# Fitting a minibinder to a RelE/ParE family toxin

How can one small protein cover greasy side chains, satisfy exposed backbone and accommodate charges of both signs? That is the problem posed by this largely helical site on a type II toxin-antitoxin system RelE/ParE family toxin from Fangia hongkongensis.

Target sequence: MIKTFKHKGLKQLWEHGVSRGVQQKHVEKLLSILTALDNISNEQEILTLFYRLRPHQLHGKRNSWALDVNGNWRLTFELIDGDVYIVDYRDYH

Starting binder, 92 residues: EEEEEEEEERRKRYEEAKEKDRNLFRFVLELLSPENPISEEDRQKYLEQLANLIASASSSEDGEASYAEFEAEIQKILEQVAREAKEEARSQ

Here is the predicted structure of the unmutated complex.
């Protein structure tokens, strides 16, 4: 279950359906990813459900994951005891 | 005023759709658990369909239509998995 966000615009999108803080062209893909992310509970589900998004763990943080969403845009989060924390969405050049 | 009522109604519809989608997705995952009597080949096929749907959920001419398309595709997967599980149980 998704518990916390770092990205405030993404938080408003997920919690209230308010899309002003994200690019409109990303809204539908972000909602599909967040819906799946809210239902996962383990690393195997990350690898299985998001395999097309190149899931990988971030160096220096064992619980931290990244997904390649659109071009250089990545969604990152921490998976801790089946819950998802610190969800962020950033353009990585 | 009318704008605030429209925003509250939009928000209620979003919350209802979100809860429905969450429940549909969870139900599909439960039907795809190893404990259900579908073949491992079929289970992998449906998991790949879900993964493809998640990765390709984007770009319709109407954003609301695109989200409805995501929900409709999950519903189709649910119906297929449920039908196959029922047929497998009956043939045993």
């Amino acid at each position: 279950m998704i518990k916390t966000f770092k990205h405030k615009g993404l938080k408003q999108l997920w919690e209230h359906g308010v899309s002003r803080g994200v690019q409109q062209k990303h809204v539908e893909k972000l909602l599909s990813i967040l819906t799946a992310l809210d239902n996962i509970s383990n690393e195997q589900e990350i690898l299985t459900l998001f395999y097309r998004l190149r899931p990988h763990q971030l160096h220096g943080k064992r619980n931290s994951w990244a997904l390649d969403v659109n071009g250089n845009w990545r969604l990152t989060f921490e998976l801790i005891d089946g819950d998802v924390y610190i969800v962020d969405y950033r353009d990585y050049h | 005023e009318e704008e605030e009522e429209e925003e509250e109604e939009r928000r209620k519809r979003y919350e209802e759709a979100k809860e429905k989608d969450r429940n549909l997705f969870r139900f599909v995952l439960e039907l795809l658990s190893p404990e259900n009597p579908i073949s491992e080949e079929d289970r992998q096929k449906y998991l790949e369909q879900l993964a493809n749907l998640i990765a390709s959920a984007s770009s319709s001419e109407d954003g609301e239509a695109s989200y409805a398309e995501f929900e409709a595709e999950i519903q189709k997967i649910l119906e297929q998995v449920a039908r196959e599980a029922k047929e497998e149980a009956r043939s045993q």

The structures and the shifts in binding described here all come from computation, and none has been checked by measurement. Each candidate is compared with the reference, the best design so far, which is initially the starting binder. Changes are always made in the binder.

## Helix 1 and its neighbours

What happens with Glu7Gln, Arg10Tyr, Arg26Tyr and Glu48Thr? In helix 1, Glu7 and Arg26 graze target Val18 and Asn39 respectively, while Arg10 hydrogen-bonds to the backbone of target His16 and Gly17. In helix 2, Glu48 packs against and hydrogen-bonds to target Tyr51.

Result: Predicted affinity is far lower. No reliable bound arrangement emerges, so the contacts cannot show which change is responsible.

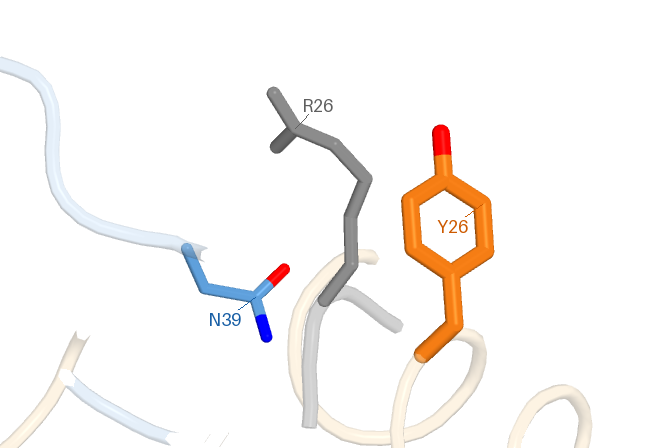
Arg26Tyr is overlaid on the reference pose near target Asn39, with the old side chain gray, the new one orange and target residues blue. Dashes in these pictures mark polar contacts in a single prediction; some don't hold up in repeat predictions, and the text doesn't count them.

How do Arg22Lys, Glu48Asp and Tyr67Glu fare? Arg22 in helix 1 forms a salt bridge with target Asp38 and a backbone hydrogen bond to Asn39. Glu48 meets target Tyr51, and Tyr67 in helix 3 rests on target Leu31.

Result: The candidate is predicted to bind more tightly and becomes the reference. Lys22 keeps both interactions and adds packing on target Trp14, while Asp48 retains the hydrogen bond. Glu67 sits near the like charge of target Glu28. The added packing may outweigh that repulsion, though no change is tested alone.

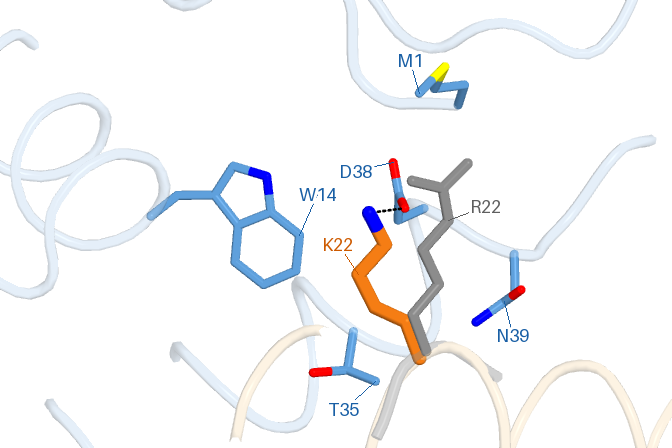
Arg22Lys is shown with target Trp14, Thr35, Asp38 and Asn39.

What about Arg11Tyr, Phe25Gln, Ile54Val and Ser66Glu? Phe25 in helix 1 covers target Thr35, Ala36, Asn39 and Leu49. Ile54 in helix 2 packs on target Ile33, Ala36, Leu49 and Phe50, with a backbone hydrogen bond to Ser32. Arg11 and Ser66 only brush target His16 and Glu28.

Result: The set is predicted to weaken binding greatly. Tyr11 and Gln25 gain hydrogen bonds, but Gln25 and Val54 both leave target Leu49, and Val54 loses the bond to Ser32. New polar contacts probably cannot repay the loss of hydrophobic cover.

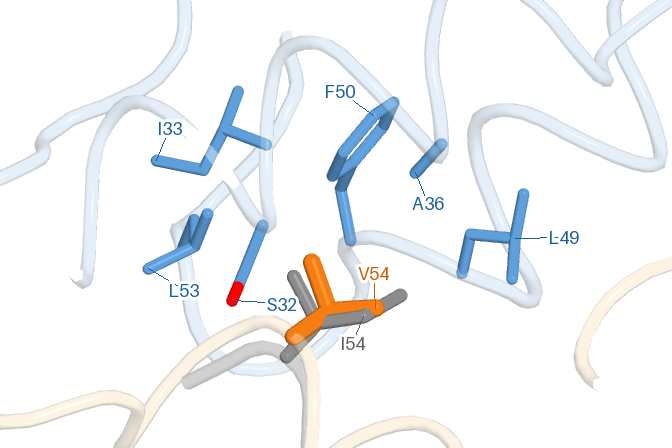
Ile54Val is shown with target Ser32, Ile33, Ala36, Leu49 and Phe50.

What does Tyr14Met do alone? Tyr14 in helix 1 hydrogen-bonds to the backbone of target Leu13 and Trp14, and packs against Trp14, His16, Gly17 and Leu31.

Result: This is predicted to be strongly deleterious. Met14 reaches only target Gly17, and binder Ile54 slips off target Leu49. A flexible chain apparently cannot replace the broad, rigid face of a ring here.

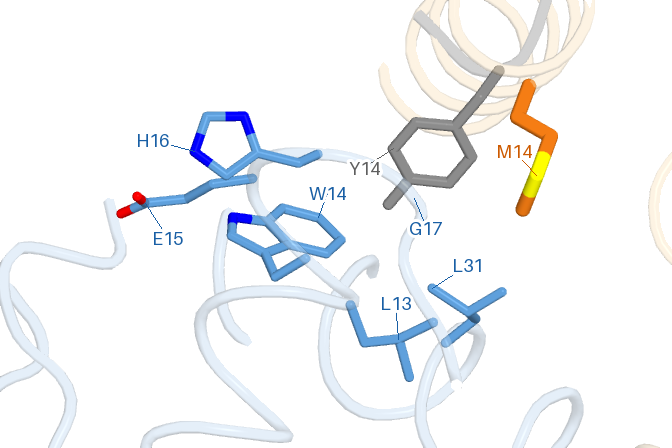
Tyr14Met is shown among target Leu13, Trp14, His16, Gly17 and Leu31.

## Position 55 and the polar rim

How does the site respond to Ala55Asp? Ala55 in helix 2 packs on target Arg52 and makes a backbone hydrogen bond to Lys29.

Result: Predicted affinity is lower. Asp55 keeps those contacts and adds a salt bridge to target Lys29 and packing on Leu53, so the contacts do not explain the decline. Stripping water from a carboxylate may cost more than the bridge returns.

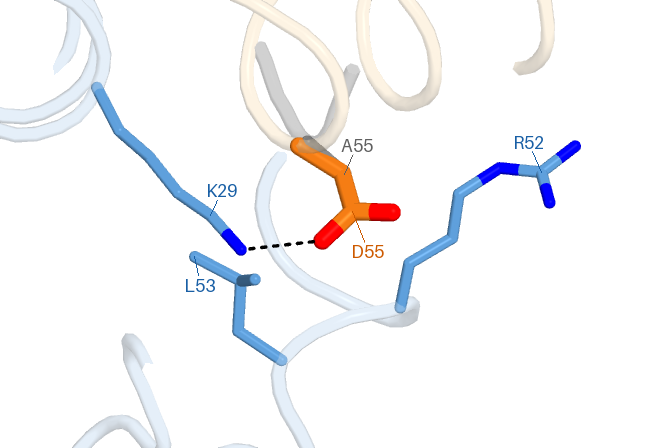
Ala55Asp is shown with target Lys29, Arg52 and Leu53.

What follows from Lys22Arg, Asp48Glu, Glu67Trp and Phe70Met? Lys22 touches target Trp14, Asp38 and Asn39, and Asp48 bonds to target Tyr51. In helix 3, Glu67 lies near target Glu28 and Phe70 packs on target Ser32.

Result: This candidate is predicted to bind more weakly. Trp67 reaches target Ser32, but Met70 scarcely does, and binder Ile54 loses its hydrogen bond there. Arg22 leaves target Trp14, and Glu48 only grazes Tyr51. Several small losses probably add up.

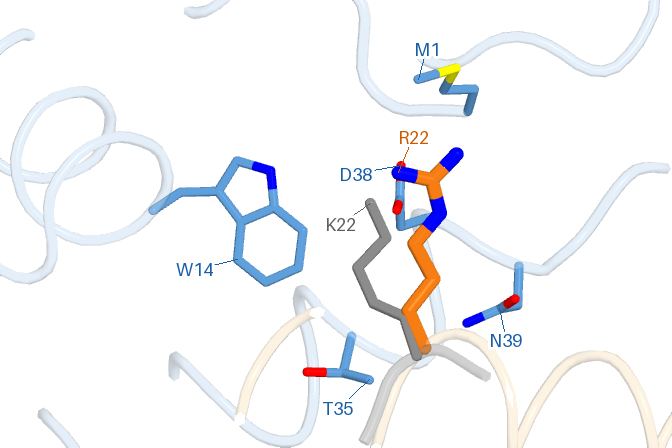
Lys22Arg is shown with target Trp14, Thr35, Asp38 and Asn39.

What if Arg10Thr, Arg11Ala and Ala55Gly come together? Arg10 bonds to the backbone of target Gly17, Arg11 brushes target His16, and Ala55 meets target Lys29 and Arg52.

Result: The trio is predicted to be deleterious. Thr10 and Ala11 make no lasting contact, Gly55 hardly reaches target Lys29, and binder Ile54 loses its bond to target Ser32. The shorter side chains likely lack reach, and glycine may loosen helix 2.

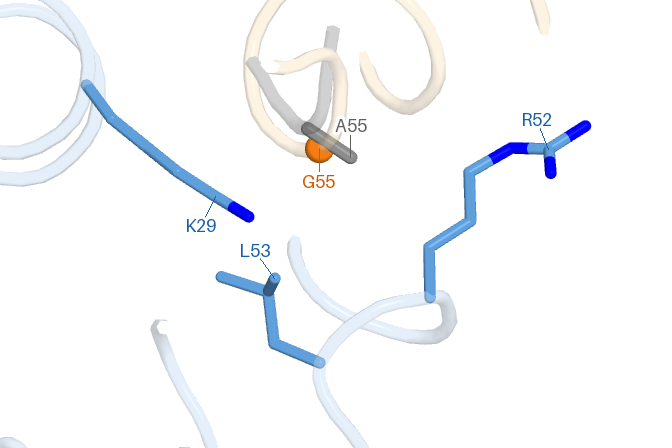
Ala55Gly is shown with target Lys29, Arg52 and Leu53.

Where do Asp21Tyr, Arg26His and Leu47His lead? Asp21 and Arg26 in helix 1 skim target Thr35 and Asn39, while Leu47 in helix 2 packs on target Thr48.

Result: Binding is predicted to weaken sharply, and the complex cannot be modelled with confidence. Three new rings might crowd the edge, but no contacts are available to support that idea.

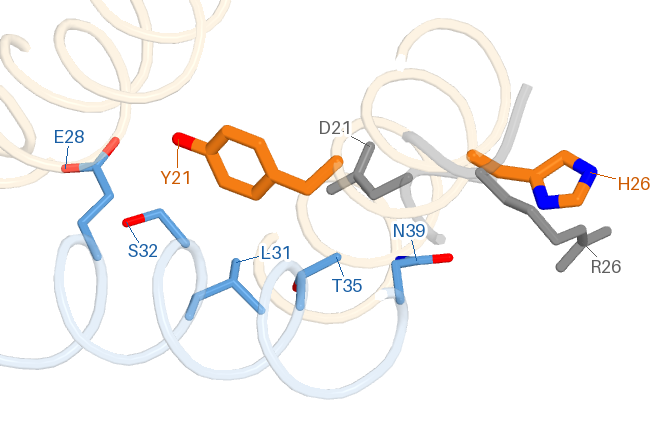
Asp21Tyr and Arg26His are shown near target Leu31, Ser32, Thr35 and Asn39.

What is the effect of Tyr14Ser, Lys22Glu, Leu47Lys and Glu67Ile? Tyr14 and Lys22 both lean on target Trp14, and Lys22 also pairs with Asp38. Leu47 touches target Thr48, and Glu67 neighbours target Glu28.

Result: Predicted affinity falls a long way, with no dependable pose. Removing the ring at 14 and bringing an acid toward target Asp38 are both plausible causes.

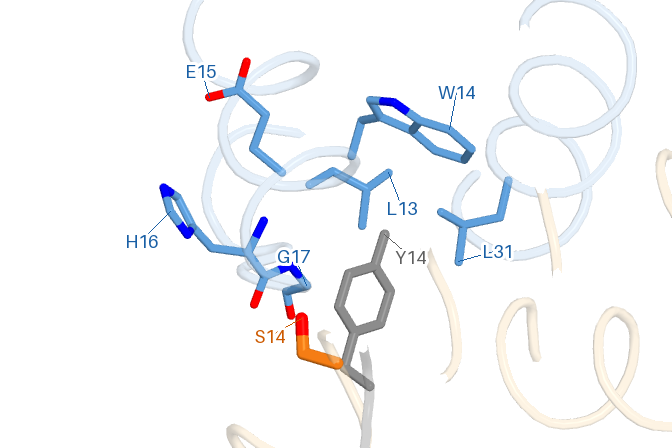
Tyr14Ser is overlaid on the reference pose among target Leu13, Trp14, His16, Gly17 and Leu31.

How do Arg10Asp, Lys22Tyr, Ala55Phe and Glu67Arg compare? The original residues respectively bond to target Gly17, bridge to Asp38, contact Lys29 and Arg52, and lie near Glu28.

Result: The combination is predicted to weaken binding. Asp10 and Arg67 find no steady partner, Tyr22 packs on target Asn39 without a salt bridge, and Phe55 touches only target Leu53. The binder shifts, moving its Tyr14 from target Trp14 toward Ser19. The added bulk may push it out of register.

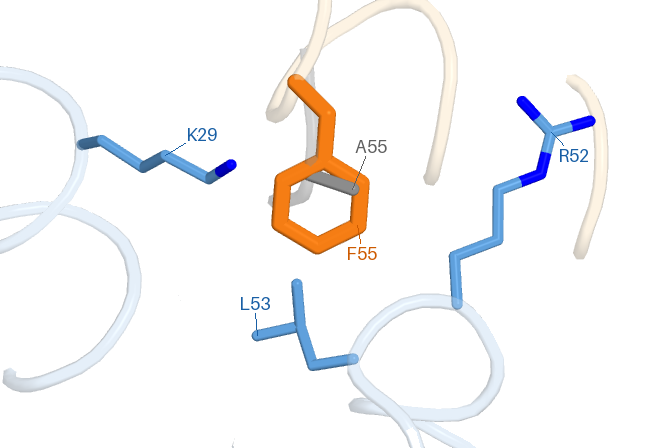
Ala55Phe is shown with target Lys29, Arg52 and Leu53.

## Helix 2 and the charged pairs

What do Asp48Pro, Ala51Glu and Asn52Gly do to helix 2? Asp48 bonds to target Tyr51, Ala51 nestles against target Leu49 and Tyr51, and Asn52 packs on and bonds to target Arg52.

Result: The candidate is predicted to bind far more weakly, and its placement is uncertain. Proline and glycine tend to destabilize helices, and Glu51 would put a charge against a greasy surface. Any of these could contribute.

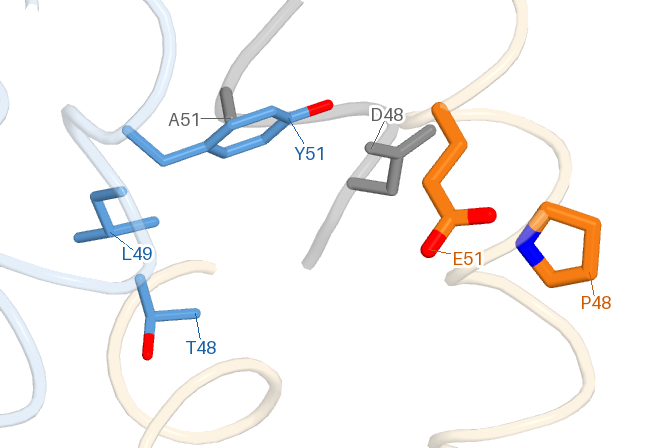
Ala51Glu and Asp48Pro are overlaid on the reference pose near target Thr48, Leu49 and Tyr51.

What comes of Arg10Glu, Tyr14Phe, Asn52Thr and Glu67Asp? Arg10 and Tyr14 bond to backbone in the target's Leu13 to Gly17 stretch, where Tyr14 also packs. Asn52 engages target Arg52, and Glu67 is close to target Glu28.

Result: Predicted affinity drops. Phe14 keeps the packing without the hydrogen bonds, and Glu10 loses contact. Thr52 still engages target Arg52, which gains a salt bridge to binder Asp48. Losing Arg10 may matter, but these changes cannot be separated here.

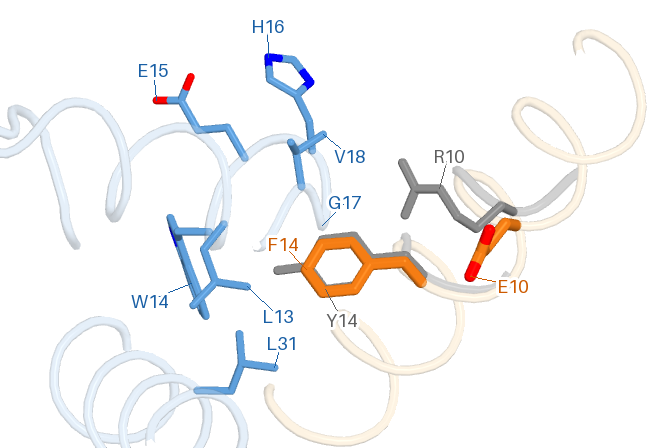
Tyr14Phe and Arg10Glu are shown with target Trp14, His16, Gly17 and Leu31.

And what of Lys22Glu, Leu47Glu, Asp48Gln and Leu50Met? Lys22 pairs with target Asp38, while Leu47, Asp48 and Leu50 meet target Thr48, Tyr51 and Leu49 in turn.

Result: These are predicted to be highly deleterious. Glu47 and Gln48 keep their contacts, but Glu22 faces the like charge of target Asp38, and Met50 hardly touches Leu49. Binder Tyr14 leaves target Trp14, and binder Ile54 loses its bond to Ser32. Repulsion at 22 may unsettle the wider interface.

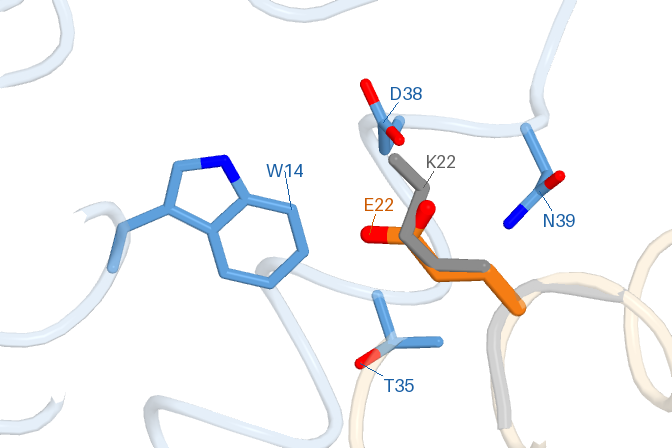
Lys22Glu is shown with target Trp14, Thr35, Asp38 and Asn39.

## Helix 3, the loops and position 14

What does Ile74Leu do? Ile74 lies in helix 3 and has no steady contact with the target.

Result: The change is predicted to be beneficial, and this candidate becomes the reference. Leu74 makes no steady contact either, so the interface offers no explanation. Leucine may suit the helix or the binder's internal packing better.

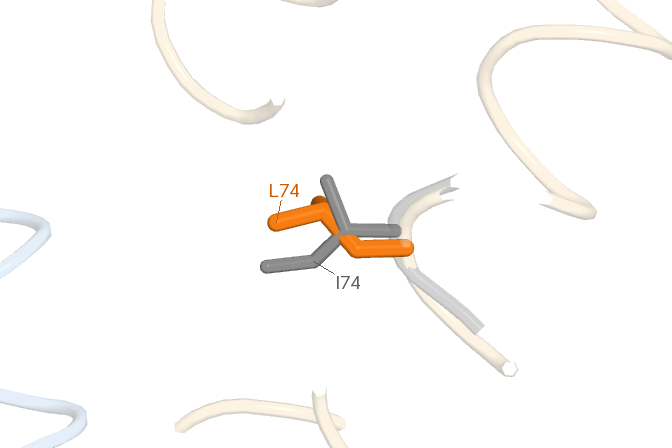
Ile74Leu is shown, with no target residue near enough to draw.

How do Glu1Ser, Leu47Tyr, Asn52Glu and Ala57Pro perform? Glu1 has no steady partner, Leu47 packs on target Thr48, and Asn52 bonds to target Arg52. Ala57, in a loop, skims target Glu28, Lys29 and Ser32.

Result: Together they are predicted to strengthen binding, and all four pass into the reference. Tyr47 extends onto target Leu49, Glu52 forms a salt bridge with target Arg52, and Pro57 packs on the three residues that alanine skimmed. Ser1 remains free. These gains apparently outweigh the contacts that binder Asp48 and Ala51 lose with target Tyr51, though the credit cannot be divided.

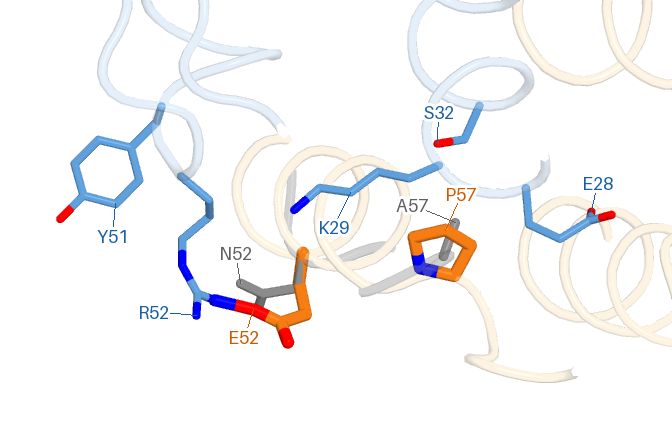
Ala57Pro and Asn52Glu are shown with target Glu28, Lys29, Ser32, Tyr51 and Arg52.

What does Tyr14Phe do by itself? Tyr14 still bonds to the backbone of target Leu13 and Trp14, and packs on Trp14, His16, Gly17 and Leu31.

Result: The change is predicted to be about neutral, and the reference keeps tyrosine. Phe14 loses the hydrogen bonds but preserves the packing, and binder Ala51 regains target Tyr51. Set beside the methionine result, this suggests that the ring matters more than its hydroxyl.

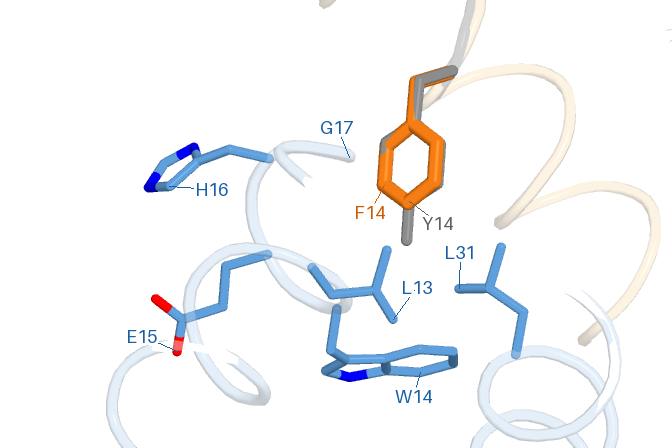
Tyr14Phe is shown among target Leu13, Trp14, His16, Gly17 and Leu31.

## What this target wants

The best design carries Glu1Ser, Arg22Lys, Leu47Tyr, Glu48Asp, Asn52Glu, Ala57Pro, Tyr67Glu and Ile74Leu. It is predicted to bind far more tightly than the starting binder, with a confidently modelled interface.

Final sequence: SEEEEEEEERRKRYEEAKEKDKNLFRFVLELLSPENPISEEDRQKYYDQLAELIASPSSSEDGEASEAEFEAELQKILEQVAREAKEEARSQ

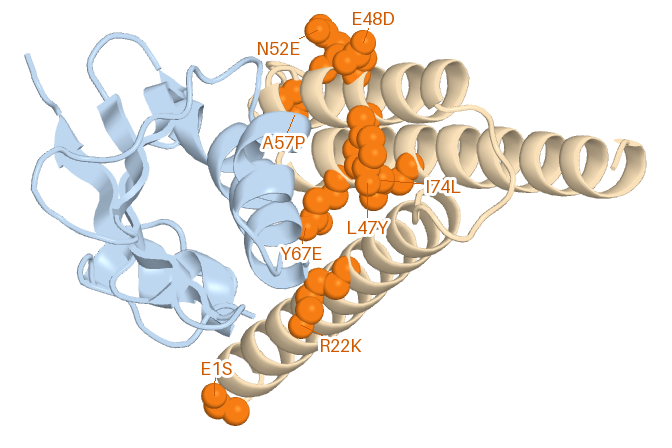
The final complex is shown with the target pale blue, the binder pale orange and side chains that differ from the start as orange spheres.

The predictions favor an aromatic ring at binder position 14 against target Trp14, alanine at 55 and, away from the interface, leucine at 74.

Other preferences rest on grouped changes and are less certain. Hydrophobic Phe25, Tyr47, Leu50, Ala51 and Ile54 gather around target Leu49, while Pro57 and Phe70 cover target Ser32. At the rim, the predictions favor Arg10 reaching the target's backbone, Lys22 opposite target Asp38 and Glu52 opposite target Arg52.

They disfavor losing the ring at 14, placing an acid at 22 or 55, thinning the hydrophobic cover, and putting proline or glycine within helix 2.